# Mutating a helical minibinder against a Flexilinea flocculi MarR regulator

The target is a MarR-family DNA-binding transcriptional regulator from Flexilinea flocculi: MKPDYFSITEKLNKLFLWHRISLYKIAHRSGLYQGQLPVLAFIQKNEGCTQKEVANQLGVSAASVASSTKRLQRAGMIRKKIDETNLRQNMLYLTEEGEKTTEKTCKMMDEFHLSFFQGFSENELELLGQFLDRMIHNVAGKDSSVDLFSLIHLEMKTEKEGKEKN

The starting binder has 70 residues: MKKKLTPEEVLQEKKAVRDEHRPRADLLSKNYKKAVASGDPFDRALMDMVRYNLLLSYDRRMAEVQERLA

Predicted complex (target, then binder):
């Protein structure tokens, strides 16, 4: 009897795309441009932080942070206060509107994740995790235990080496 | 709008995109380890959003370069 690999692969593709679309729609409904929620969320937890601290934590260039915080300030989501100990930099704070938008958006993301796993028993989630781990191991071998963020870094190295030779 | 590129120029632009994104990925890998060590689900969720944005940026930039192939 023929295994239904193509049906399963199609479902994985749909799942990935719909998950991405759902997160994008949440950010968009909140009036946020792509990449703005991480900046707001960091400031919310670290009020009084600097643009340098944002850049270091989120791994984005100083120019990108400057552009993003300028947009957020114009949109009324953050305000800046000159750091009296270093006048070349500003301390960042959420406005009342910025706090409300950040909390609303984070709550919507939490609710999405709860609904995404709705209807699964604890045992079913454990089995699903084991099946996914097995598939990851089949393609990654010894790299299967690499954490998700390190995987992006590894993917960039692998793509560079493969494409340059071809 | 943008100038079309030869195959050699496409390779050079892809290298530039890769070189721009590599230090960002290295820094974020270190920050992810800190988020895991903290045990705070907020810190992990933040780093997941940042990972998604880095991947999206990299994919978009590579596609834009490839589309400029003459």

The binder lays two helices across a mostly helical site. Target P38, F42, L58, F149 and I152 provide a hydrophobic center, with the N56–G59 stretch alongside and a charged surface around K160 and K163 at one end. All structures and binding changes here are computational predictions, with no measurement to confirm them.

Mutations are always in the binder. Each variant is built on the best design so far, called the reference, and compared with it.

## A45→R

This mutation is predicted to improve binding. Alanine 45, on helix 2, has no stable partner, whereas arginine reaches target D110 and forms a salt bridge. Pairing with that acid is the likely benefit, and R45 enters the reference.

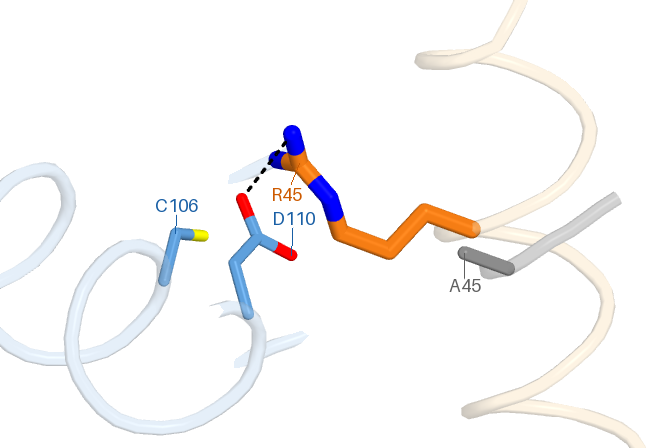
A45→R beside target C106 and D110, with the old side chain gray, the new one orange and target residues blue. Each close-up shows one of several predicted models, with close polar atoms joined by dashes; the discussion ignores those that don't recur across predictions.

## D26→L + V50→F

The pair ranks far lower and is dropped. In the reference, D26 on helix 1 hydrogen-bonds to target H153, and V50 on helix 2 sits against target P38 and L58. The variant cannot be placed reliably on the target. Leucine cannot make that side-chain hydrogen bond, and phenylalanine may crowd a space suited to valine, but either mutation could be responsible.

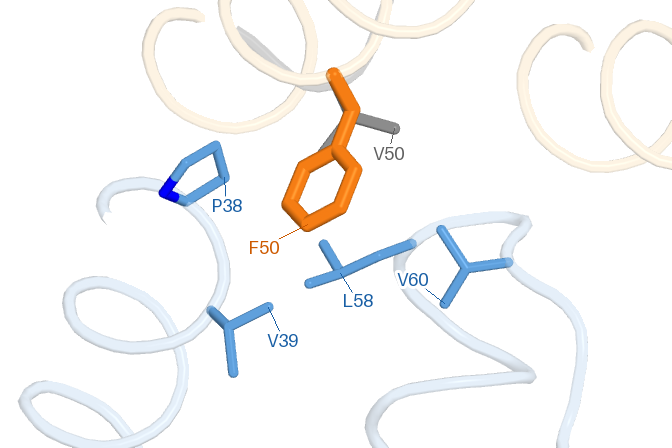
V50→F with target P38, V39, L58 and V60.

## N31→Q

The predicted effect is negative, so N31 stays. This helix 1 asparagine hydrogen-bonds to the backbone of target N56 and Q57, while glutamine engages only Q57. The amide is the same, but an extra methylene probably carries it beyond the best position.

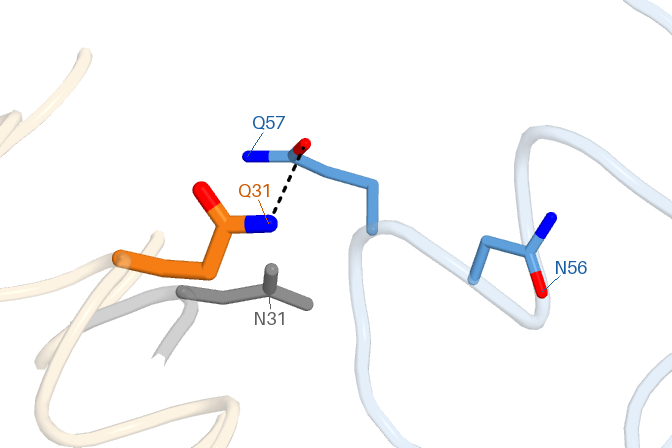
N31→Q next to target N56 and Q57.

## R22→M + A25→I

These helix 1 mutations leave the ranking about the same, and the reference stands. Methionine gives up arginine's hydrogen bond to target H153 and lies against H153, M156 and K157. Isoleucine meets target F149, I152 and H153, where alanine only grazes F149. The added packing may simply offset the lost polar interaction.

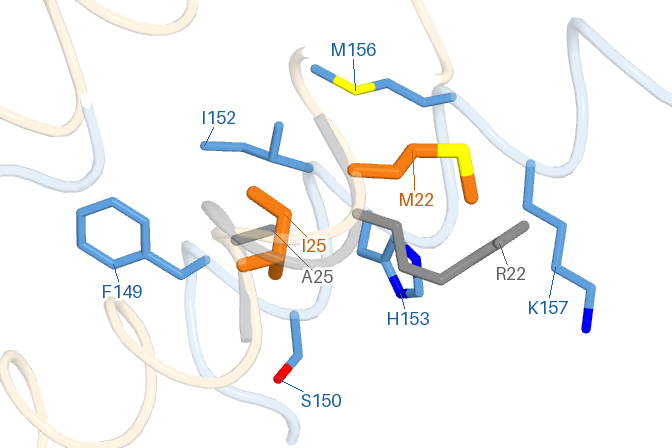
R22→M + A25→I among target F149, I152, H153, M156 and K157.

## Y58→W

Tryptophan is computed to be roughly neutral and is not adopted. It keeps the helix 2 tyrosine's contact with target I152 and adds packing and a hydrogen bond to target E155. The contacts do not explain why this brings no gain.

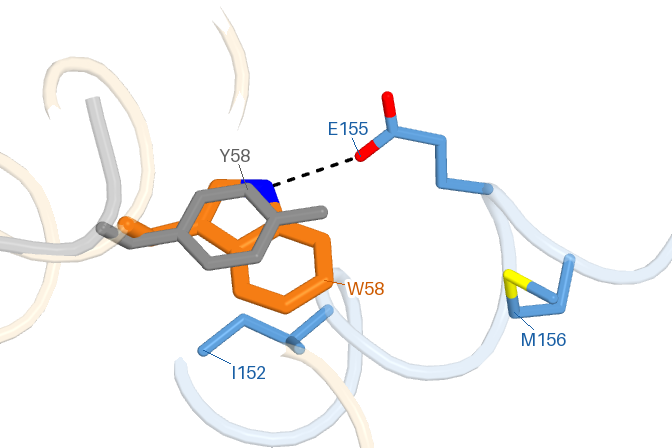
Y58→W near target I152, E155 and M156.

## R24→T

Threonine at this helix 1 position is predicted to impair binding, so R24 remains. Both residues touch target G59, which leaves no clear local explanation. The cost may be indirect: binder D26 loses its hydrogen bond to target H153, and binder L55 loses contact with target L148.

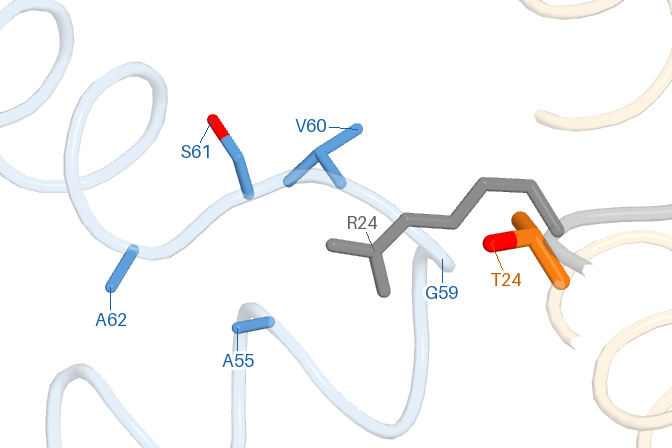
R24→T by target G59, V60 and S61.

## R18→N + L46→I

This variant ranks about level with the reference and is set aside. On helix 1, asparagine retains arginine's contact with target M156 and adds I152. On helix 2, leucine touches target P38, F42 and L58, while isoleucine shifts to A41 and F42. Both changes may be tolerated, or their effects may cancel.

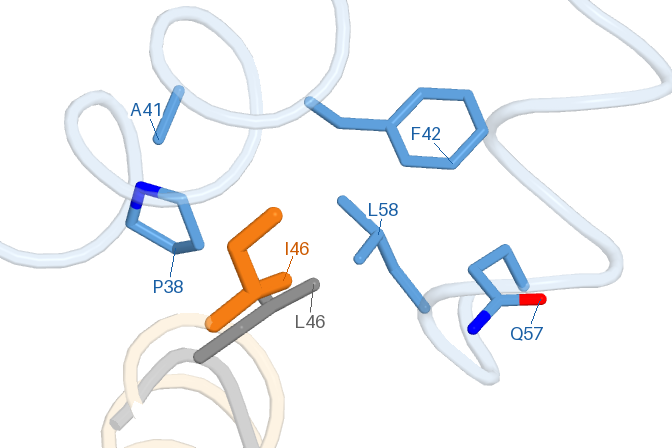
L46→I against target P38, A41, F42, Q57 and L58.

## L55→D

Aspartate is computed to be strongly unfavorable. L55 on helix 2 rests against target L148, and the variant has no dependable bound arrangement. A carboxylate beside that nonpolar surface would probably shed water without gaining a partner. Leucine is retained.

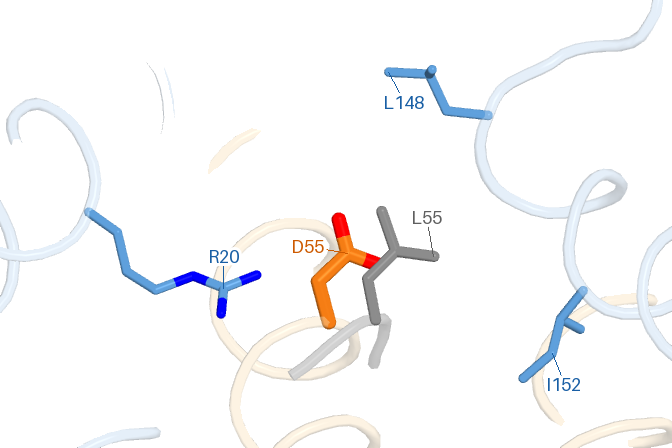
L55→D with target R20, L148 and I152.

## L27→F

The variant ranks lower and is discarded. L27 on helix 1 contacts target N56, but with phenylalanine the binder's placement becomes uncertain. The rigid ring may fit this spot poorly, although there are no trustworthy new contacts to check that against.

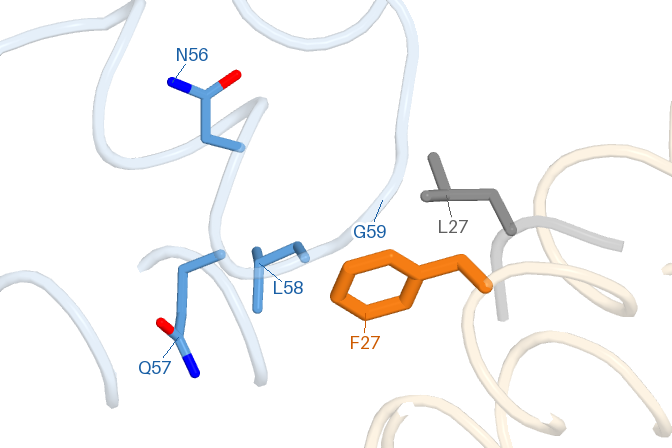
L27→F alongside target N56, Q57, L58 and G59.

## R22→M + N53→A

Together these have a positive predicted effect, and both are carried forward. M22 again spreads over target H153, M156 and K157, where arginine meets only H153, and this time it hydrogen-bonds to H153 through its backbone. On helix 2, N53 only brushes target Q34, G35 and P38, and alanine stays lightly in touch with the latter two.

Removing a poorly paired amide may help, as may the methionine packing. Neither mutation is tested alone, so the credit belongs to the pair.

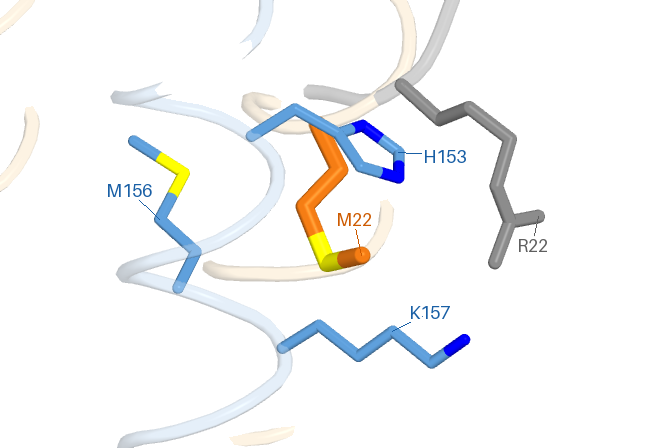
R22→M facing target H153, M156 and K157.

## L28→A

This truncation is predicted to impair binding severely and is rejected. From helix 1, L28 contacts target L58, G59 and F149, bridging segments far apart in sequence. Alanine yields no convincing complex, plausibly because a methyl group leaves that junction unfilled.

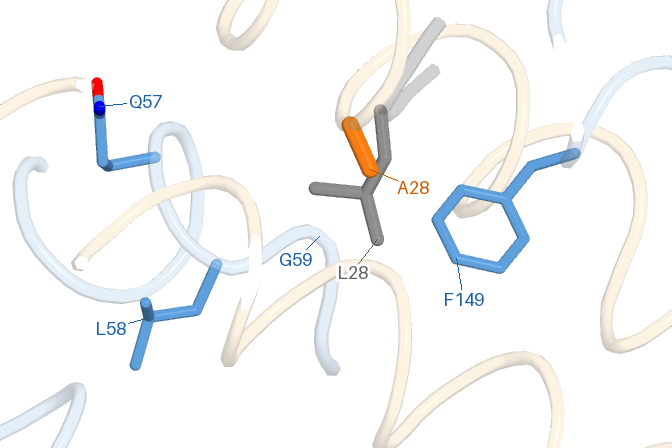
L28→A amid target Q57, L58, G59 and F149.

## L56→N

Asparagine ranks higher and joins the reference. The helix 2 leucine only leans on target Q34, while asparagine keeps that contact and adds a hydrogen bond. An amide appears to be the better match for this polar neighbor.

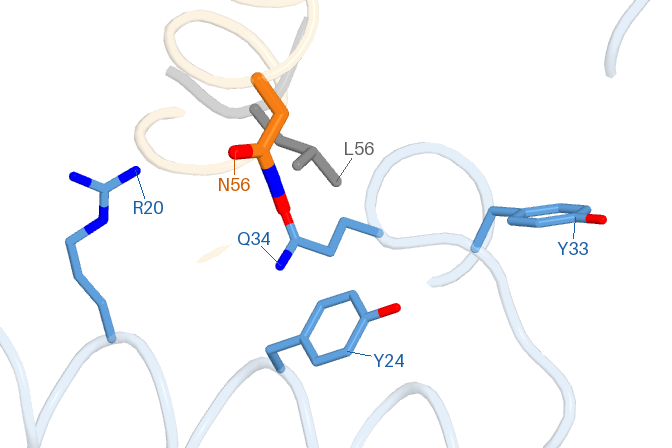
L56→N near target R20, Y24, Y33 and Q34.

## D26→E + R45→I

The predicted effect is strongly negative, so neither is kept. Glutamate still touches target H153 but lacks aspartate's hydrogen bond. Isoleucine loses both the salt bridge to target D110 and the packing with C106. Elsewhere, binder R24 loses a hydrogen bond to the target G59 backbone, and binder L28 parts from target L58. Any of these losses could contribute.

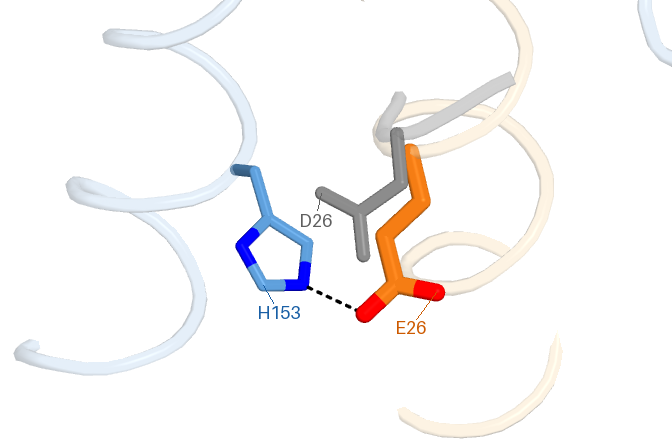
D26→E beside target H153.

## R18→E + D19→W

This helix 1 pair ranks far lower, leaving the reference unchanged. By now R18 forms a salt bridge with target E159 and lies along K160, while binder D19 pairs with target K160. Neither replacement holds a lasting contact. The broken ion pairs are a plausible cause, though the two mutations cannot be separated.

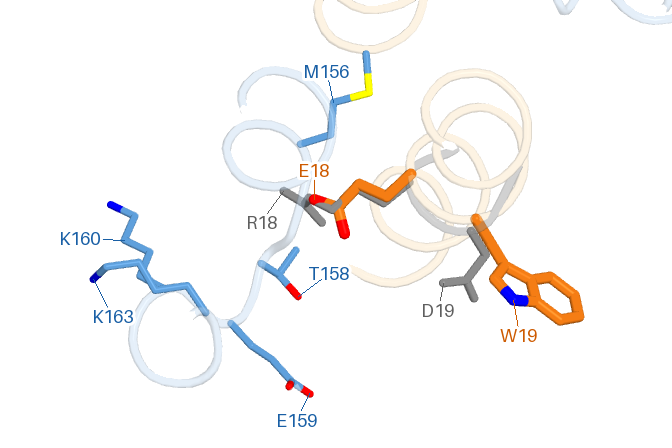
R18→E + D19→W with target M156, E159, K160 and K163.

## K15→L + R18→L

The two leucines are computed to be favorable, and both enter the reference. Beforehand, helix 1 places K15 near target K160 and R18 near target K163, positive against positive. Afterward, L15 contacts target K163, and L18 nestles against target M156, K160 and K163.

Reduced repulsion and packing along the lysines' hydrocarbon stems probably outweigh the lost salt bridge to target E159. That bridge therefore looks dispensable, given a suitable replacement.

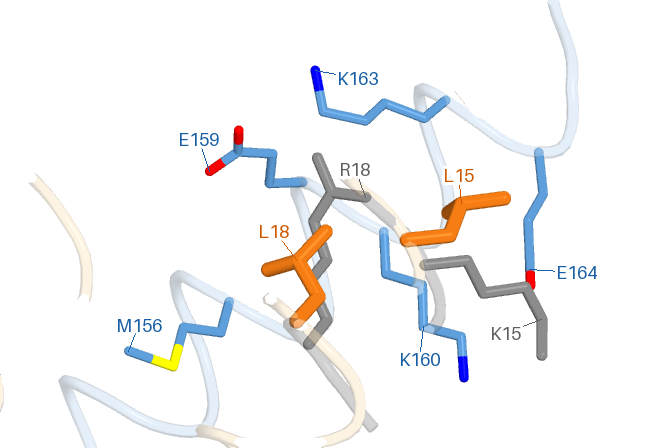
K15→L + R18→L opposite target M156, E159, K160 and K163.

## L28→T

Threonine is predicted to impair binding greatly, and L28 stays. It keeps leucine's contact with target F149 but loses L58 and G59. Binder R24 also loses its hydrogen bond to the target G59 backbone, and binder V50 separates from target L58. Like alanine, threonine seems too short to span the junction.

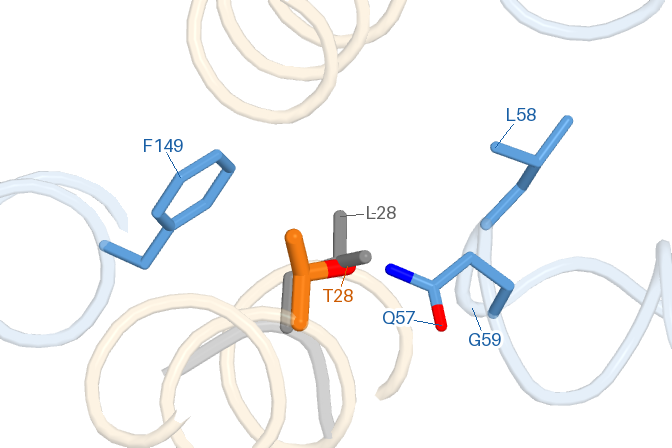
L28→T among target Q57, L58, G59 and F149.

## The resulting design

The best design carries K15→L + R18→L + R22→M + A45→R + N53→A + L56→N and ranks far higher than the start, with a confidently predicted interface.

Its sequence is: MKKKLTPEEVLQEKLAVLDEHMPRADLLSKNYKKAVASGDPFDRRLMDMVRYALLNSYDRRMAEVQERLA

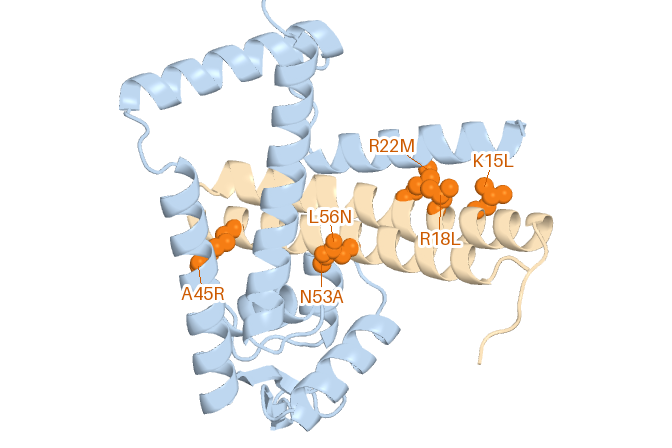
The whole final complex, with the target pale blue, the binder pale orange and side chains that differ from the start as orange spheres.

## What this target wants from a binder

The predictions favor a closely fitted hydrophobic center. Binder L28, between target L58 and F149, is the clearest requirement, since both smaller replacements fare very badly. Position 55 favors leucine over a negative charge near target L148 and I152. Extra bulk is no sure gain: phenylalanine is unfavorable at binder position 27 and suspect at 50.

Around that center, the predictions favor polar groups with suitable reach: binder N31 for the target N56–Q57 backbone, R45 for target D110, and asparagine at 56 for target Q34 and, in the final model, R20. Arginine is preferred to threonine at binder position 24. Binder D26 and D19, facing target H153 and K160 respectively, also look worth keeping, though that evidence comes from paired mutations.

Along target M156–K163, the favored design replaces positive charges with nonpolar side chains, namely L15, L18 and M22, the last introduced together with a small alanine at 53. Avoid shrinking the central leucine, lengthening well-placed hydrogen-bonding residues, or assuming that more contacts mean better predicted binding.